# Fitting a nanobody to a surface of tyrosines and aspartates

How do you cover a surface where aromatic rings sit beside carboxylates? The rings invite nonpolar packing, while the acids need polar partners to replace the water they lose. Our target, an FeS cluster biogenesis domain-containing protein from Bacilli, poses this problem to a 119-residue nanobody. Every structure and binding effect described here is computed rather than measured.

Target sequence: MVLKITAAAQEKIQKQMTTDQALLLDLNDGVGPFSKVGFCSLDTDFRLLIVPNDADLKSYTETFDSEMGPIHYKAYTADYFDGHEVLDLDEKRQVLTLVNNSGVVDNRVPIIVFDHEKITE

Starting nanobody: QLQLVESGGGLVQAGGSLRLSCTASGRARLMGWFRQGPGKEREFVALISVKRGSTYYADSVKGRFTISRDNAKNTLYLQMNSLKSEDTAVYYCAAPGLDRRIGRVRRYWGKGTRVTVSS

Modelled complex:
Amino acid sequence: MVLKITAAAQEKIQKQMTTDQALLLDLNDGVGPFSKVGFCSLDTDFRLLIVPNDADLKSYTETFDSEMGPIHYKAYTADYFDGHEVLDLDEKRQVLTLVNNSGVVDNRVPIIVFDHEKITE
Amino acid sequence: QLQLVESGGGLVQAGGSLRLSCTASGRARLMGWFRQGPGKEREFVALISVKRGSTYYADSVKGRFTISRDNAKNTLYLQMNSLKSEDTAVYYCAAPGLDRRIGRVRRYWGKGTRVTVSS
């Protein structure tokens, strides 16, 4: 499956990255090592996660092909996708958006950076 | 908009079993259970994908709890076996859903059902 990432979105993401990191498109639903922080809001949203390349991805078993390499995701979250996903930057709000041919999937996709000290098993 | 109504909570002795139910007013793609213990934050318990039928559990409940769904009744279940005092909590049914009017995925919550596990 392909995830298109616009040039503006790529620049926004790259500014948060260092070497040896992996990218995940995560639905913040409580499943997996990067979603286990307790209830933090009324919202469930898609997030773009930047994680150590050697992290155990557990539930993130599937990948998109993208301009930034593989984007890992949890297989069942594909129920929200139609195979034509685009990750774009809302220039006014400076936040990523996820869209497809059916419209907006999520108009606020925050970038979250994890390091080894913040990952729990 | 989606409405979720839980039932089946109660008082049970440690080692016992209890089954929770959640009836949904509409279609959901993912359904799950969360819980909030005394003085704690709400935490994930279990999730089921309606389309795929796949199930996911918090490590603390794996092997003891089973999530399932009855499609005909549009009802989500949580079978809780080998209950421990740390399972005492208010249990919430939840479902993330895409709200196209506001362009966001939202989490819809039930009002909760209380489970008390006594020793």
């Amino acid at each position: 499956m392909v995830l298109k990432i616009t040039a503006a979105a790529q620049e926004k993401i790259q500014k948060q990255m260092t070497t040896d990191q992996a990218l995940l498109l995560d639905l913040n639903d409580g499943v997996g090592p990067f979603s286990k922080v307790g209830f933090c809001s009324l919202d469930t949203d898609f997030r773009l996660l930047i994680v150590p390349n050697d992290a155990d991805l557990k539930s993130y078993t599937e990948t998109f092909d993208s301009e930034m390499g593989p984007i890992h995701y949890k297989a069942y979250t594909a129920d929200y996708f139609d195979g034509h996903e685009v990750l774009d930057l809302d220039e006014k709000r400076q936040v990523l958006t996820l869209v497809n041919n059916s419209g907006v999937v999520d108009n606020r996709v925050p970038i979250i950076v994890f390091d080894h000290e913040k990952i729990t098993e | 908009q989606l409405q979720l109504v839980e039932s089946g909570g109660g008082l049970v002795q440690a080692g016992g079993s209890l089954r929770l139910s959640c009836t949904a007013s509409g279609r959901a793609r993912l359904m799950g259970w969360f819980r909030q213990g005394p003085g704690k934050e709400r935490e994930f318990v279990a999730l089921i994908s309606v389309k795929r039928g796949s199930t996911y559990y918090a490590d603390s409940v794996k092997g003891r709890f089973t999530i399932s769904r009855d499609n005909a009744k549009n009802t989500l279940y949580l079978q809780m076996n080998s209950l421990k005092s740390e399972d005492t909590a208010v249990y919430y049914c939840a479902a993330p859903g895409l709200d196209r009017r506001i362009g966001r995925v939202r989490r819809y919550w039930g009002k909760g059902t209380r489970v008390t596990v006594s020793s």

Numbering runs sequentially along each chain and follows no antibody scheme. Residues belong to the nanobody unless marked as the target's. Each mutant is made from the best design so far, called the parent sequence.

## The target's tyrosines and the CDR3 loop

The Y56M mutant is predicted to be a worse binder than the parent sequence. Y56, just past CDR2, rests against Y76 in a target helix. Methionine keeps nonpolar character but gives up the flat ring, which may matter against another aromatic. The mutant has no reliable bound structure in which to check this.

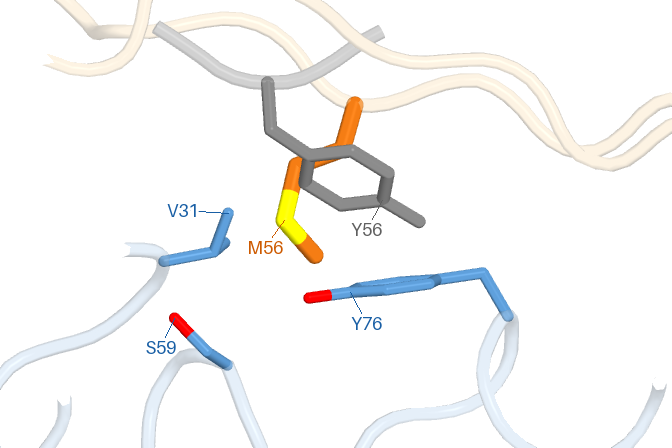
Y56M near target V31, S59 and Y76, with the old side chain gray, the new one orange and target residues blue. In every panel, a dashed line is a polar contact in that particular model; only those that persist from model to model count as bonds in the text.

Relative to the parent sequence, L98R is computed to disfavor complex formation. This CDR3 leucine grazes target Y80, V104 and V105. The arginine cannot be placed with confidence, but a charge plausibly suits these largely nonpolar neighbors poorly.

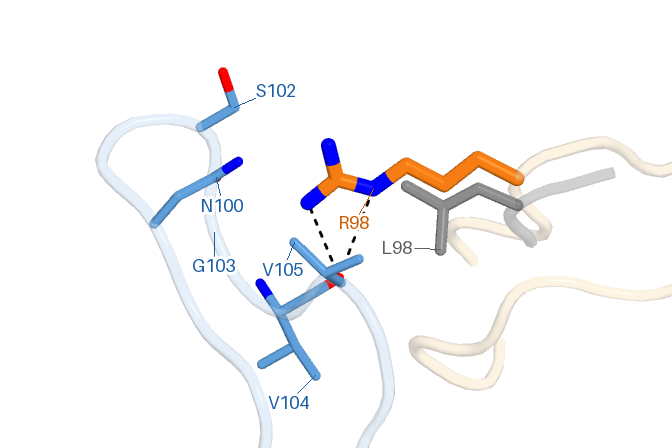
L98R near target S102, V104 and V105.

Applied together, the CDR3 edits L98M, R104K and R107Y are predicted to be binding-neutral. M98 packs against target Y80 and V105, which leucine only brushes. K104 replaces glancing contacts with salt bridges to target D45 and D106 and a hydrogen bond to the target R108 backbone. Y107 loses arginine's hydrogen bond to target T44, but lies against target D29 and T44 and pairs backbones with target L42. New contacts need not mean a better design, and these edits are not kept.

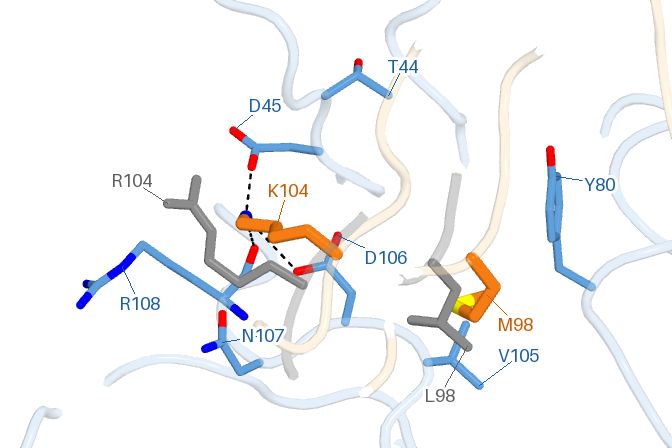
R104K and L98M with target D45, Y80, V105 and D106.

Versus the parent sequence, the mutant carrying I102W, G103P and R107Y is expected to bind worse. In the parent, the backbones of I102 and G103 both hydrogen-bond to target N107. Proline lacks an amide hydrogen and restricts the backbone, so it could upset this pairing. However, the mutant's pose is uncertain, and no edit can be singled out.

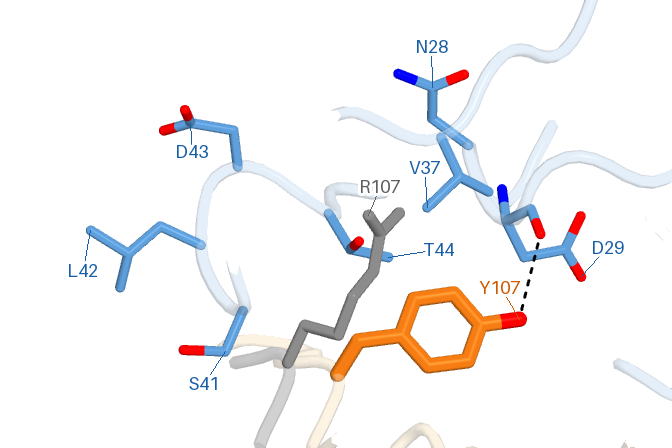
R107Y near target D29, S41, L42 and T44.

The mutant combining S49F, Y56V and G103I looks, by computation, like a far worse binder than the parent sequence. It removes the CDR2 hydroxyl that bonds to target D79, shrinks the side chain against target Y76, and adds bulk where glycine meets target N107. Any of these could hurt, and no dependable structure emerges to separate them.

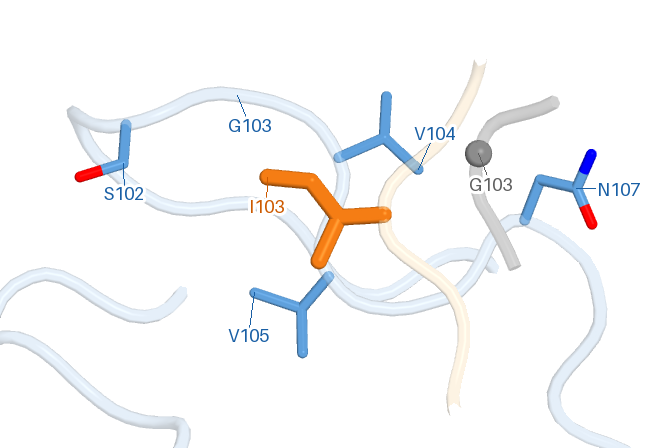
G103I near target V104, V105 and N107.

## The framework face and its neighboring loops

L47H is predicted to disfavor complex formation relative to the parent sequence. Framework residue L47 joins L30 and Y56 in covering target Y76. Histidine's contacts are unresolved, though its polar ring may be a poorer fit for this nonpolar cluster.

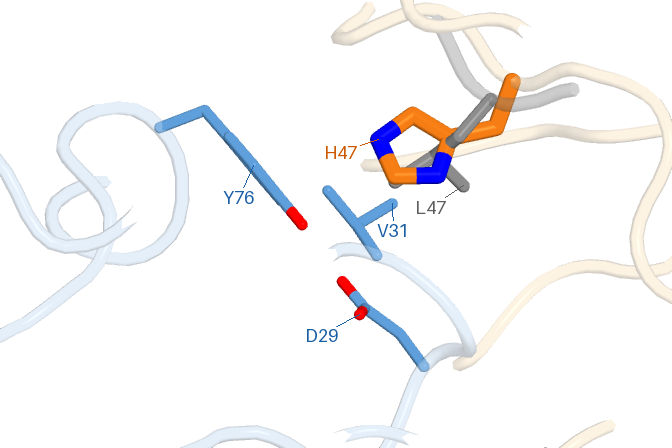
L47H beside target D29, V31 and Y76.

Applied to the parent sequence, R29V, V105I and R106Y together disfavor binding in the model. R29 of CDR1 lies along target D79 and Y80. In CDR3, V105 sits against target T44 and F46, while R106 just reaches target T44. Lost reach at 29 or crowding at 105 might be responsible, but the mutant gives no trustworthy pose.

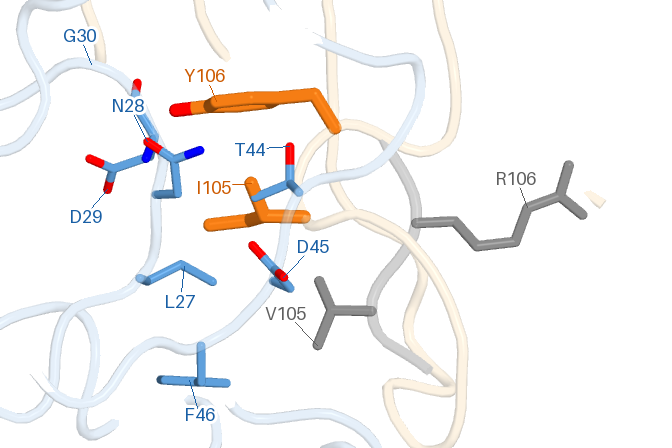
V105I and R106Y, laid onto the earlier design's pose, near target T44, D45 and F46.

With G97L, G103R and R106G, predicted binding is worse than for the parent sequence. G97 skims target Y80, G103 pairs with the target N107 backbone, and R106 makes little contact. The new contacts are unknown, but moving glycines around may change the shapes CDR3 can adopt. Each replacement of G103 so far comes with other edits, so its importance is suggested without being isolated.

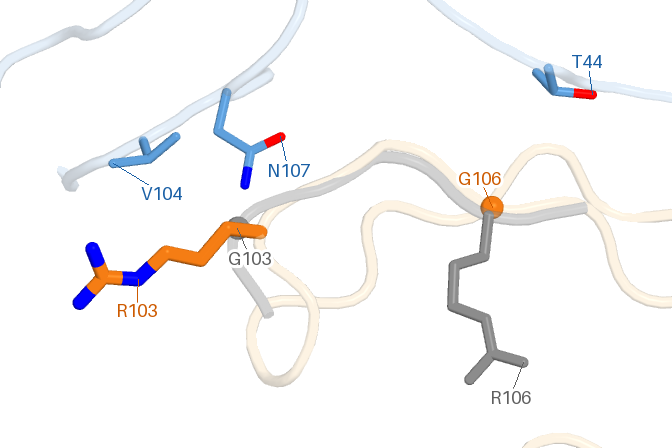
G103R and R106G with target T44, V104 and N107.

## CDR3 along the target's loops

The I102T mutant is modelled as a far better binder than the parent sequence. Threonine keeps isoleucine's backbone hydrogen bond to target N107, and the differences appear elsewhere. L47 gains packing with target D29, R104 with target R108, and V105 with target D45, while P96 loses a backbone hydrogen bond to target Y80. A smaller, polar side chain may let the loop settle differently, although the local contacts do not explain so large a gain. This mutant becomes the parent sequence.

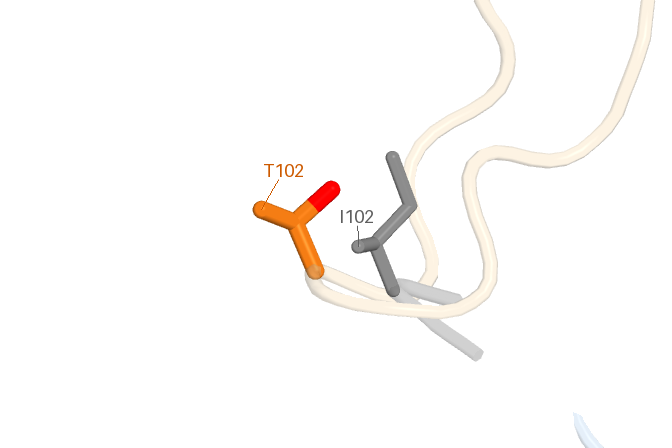
I102T, with no target residue close enough to be drawn.

Relative to this new parent, V105P is predicted to strongly disfavor complex formation. The valine now nestles among target T44, D45, F46 and D106, and its backbone hydrogen-bonds to that last residue. Proline yields no reliable pose. Because it alters both side chain and backbone, it may disturb both kinds of contact.

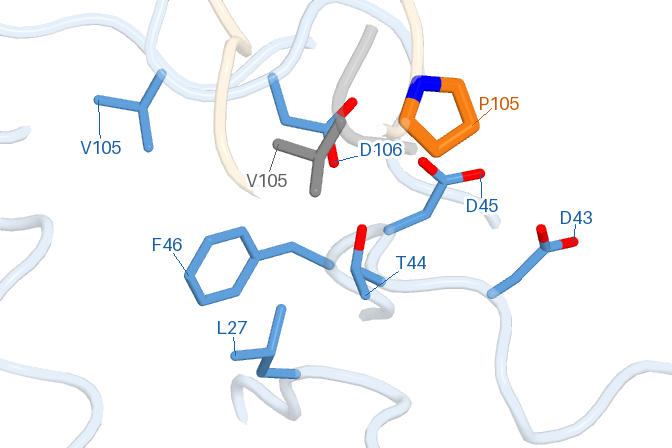
V105P among target T44, D45, F46 and D106.

## Around the target helix

Applied to the parent sequence, S49G strongly disfavors computed binding. Here S49 lightly touches target Y76 and D79, and glycine retains only the latter contact. Farther away, L47 loses its packing with target D29 and V31, and R52 loses a hydrogen bond to the target A75 backbone. In this sequence, serine may help to position its neighbors.

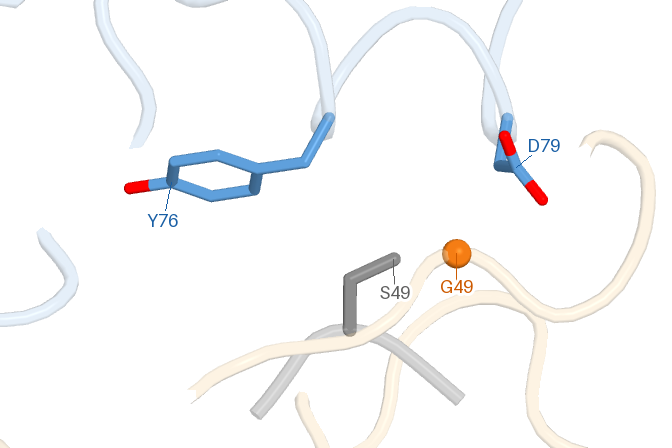
S49G beside target Y76 and D79.

Versus the parent sequence, L98I is expected to bind far worse. Leucine only brushes target V104 and V105, and the isoleucine mutant cannot be placed confidently. Moving the side-chain branch next to the backbone could strain this version of CDR3, but such sparse contacts leave the size of the loss unexplained.

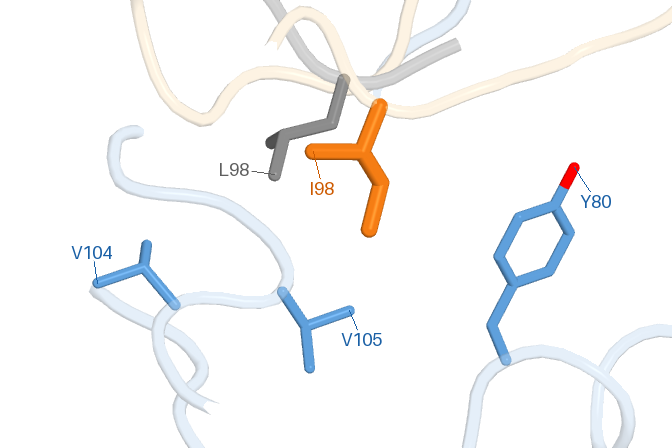
L98I near target Y80, V104 and V105.

The L30F mutant looks like a far worse binder than the parent sequence in the prediction. L30, in CDR1, contacts both target Y76 and Y80. Phenylalanine is also nonpolar, but its larger, rigid ring may not fit against the two tyrosines. No firm pose is available to confirm crowding.

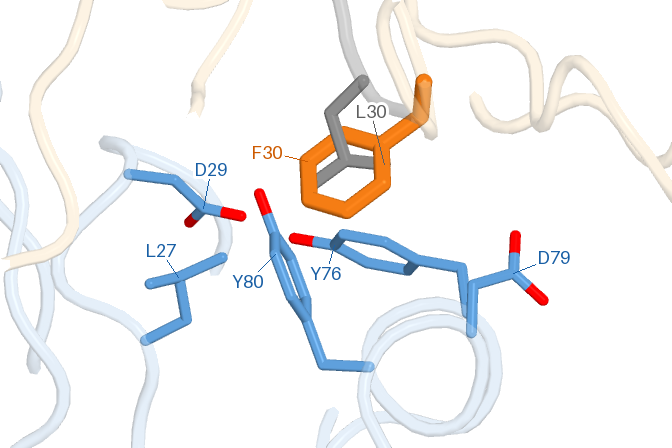
L30F near target Y76, D79 and Y80.

Relative to the parent sequence, R29K, S49G and P96D together are predicted to leave complex formation about the same. K29 keeps arginine's packing with target Y80 but gives up its contacts with target D79. G49 only grazes that aspartate, while D96 in CDR3 extends proline's light contacts to target D29 and T44.

Elsewhere, the V50 and K51 backbones gain hydrogen bonds to target D79, and R42 meets target V37, while F44, L47 and R52 each lose a contact. Since S49G alone is so costly, its companions appear to compensate. The parent sequence stays unchanged.

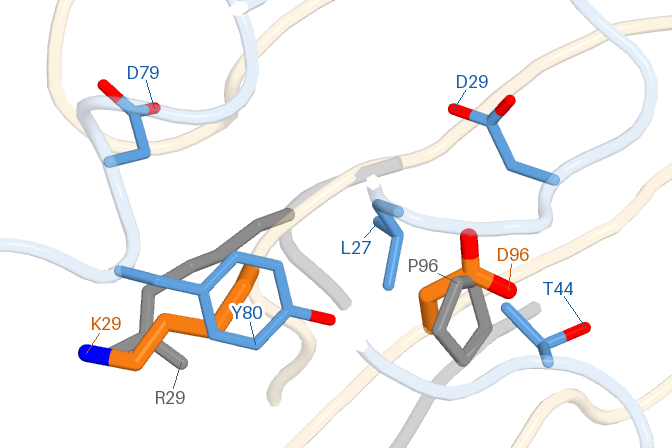
R29K and P96D with target D29, T44, D79 and Y80.

Applied to the parent sequence, R29K, K51R and P96D favor binding in the model. K29 again gives up target D79 while keeping target Y80, and D96 makes only light contacts. In CDR2, K51 simply rests against target D79, whereas R51 adds a hydrogen bond to it from its own backbone and also bonds to the backbones of target D79 and F81. S49 and V50 gain contacts with that aspartate too, although F44 and L47 lose some packing.

Arginine's several hydrogen-bond donors plausibly suit the carbonyls at a helix end. Still, this mutant differs from the previous one at both 49 and 51, so K51R cannot take sole credit. All three edits are carried forward.

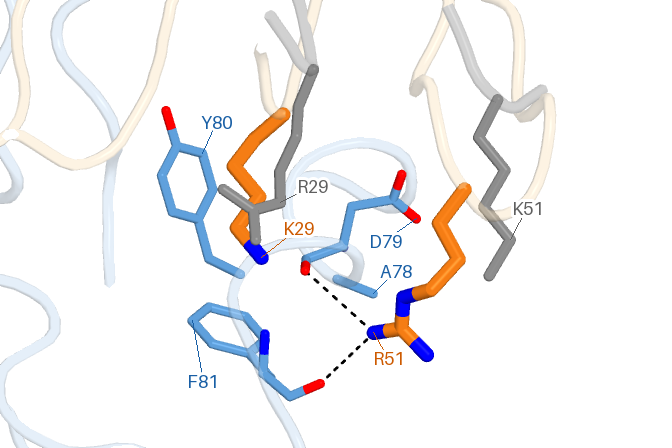
R29K and K51R beside target A78, D79, Y80 and F81.

Versus this updated parent, L98I is predicted to bind better. Leucine now packs against target Y80 and V105, and isoleucine does likewise. D96 gains a hydrogen bond to target Y80, R42 gains packing with target F39 and R104 with target L42, while R51 loses its bond to the target D79 backbone. The same edit is strongly unfavorable before R29K, K51R and P96D are present, so those changes may reseat CDR3 in a way that accommodates isoleucine. L98I is kept.

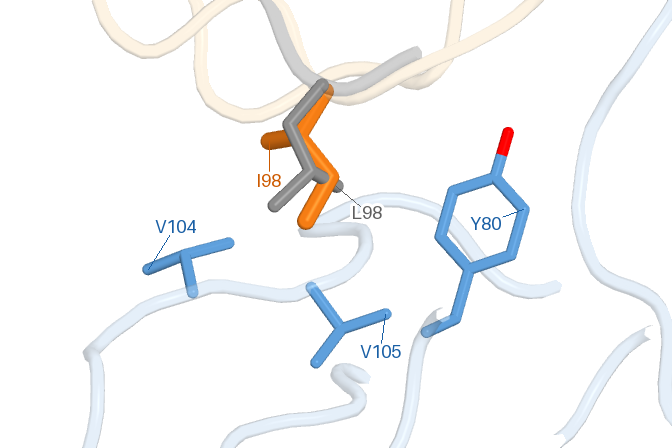
L98I with target Y80, V104 and V105.

## The whole interface

The best design overall carries R29K, K51R, P96D, L98I and I102T. It is predicted to bind far better than the starting nanobody, and its interface is modelled with confidence.

Final nanobody: QLQLVESGGGLVQAGGSLRLSCTASGRAKLMGWFRQGPGKEREFVALISVRRGSTYYADSVKGRFTISRDNAKNTLYLQMNSLKSEDTAVYYCAADGIDRRTGRVRRYWGKGTRVTVSS

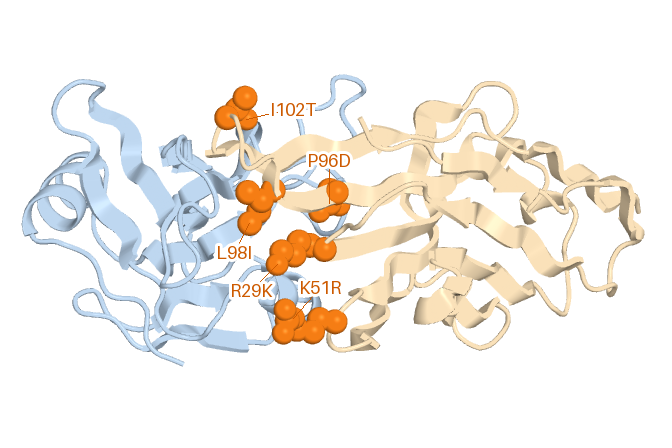
The final complex, with the target pale blue, the nanobody pale orange and side chains that differ from the start as orange spheres.

The predictions favor nonpolar cover for the target's tyrosines: leucines at 30 and 47 and an aromatic ring at 56 against target Y76, with L30 and I98 against target Y80. For target D79, they favor a polar CDR2, with a serine hydroxyl at 49, backbone hydrogen bonds from 50 to 52 and a salt bridge from R52. K29, R51 and D96 are supported as a set, and isoleucine at 98 is favored only in their company.

Along CDR3, the favored design has a small polar threonine at 102 and glycine at 103, whose backbones meet target N107, plus a compact valine at 105 against target T44 and F46. The predictions argue against phenylalanine at 30, histidine at 47, methionine at 56, arginine at 98, proline at 105, and glycine at 49 on its own.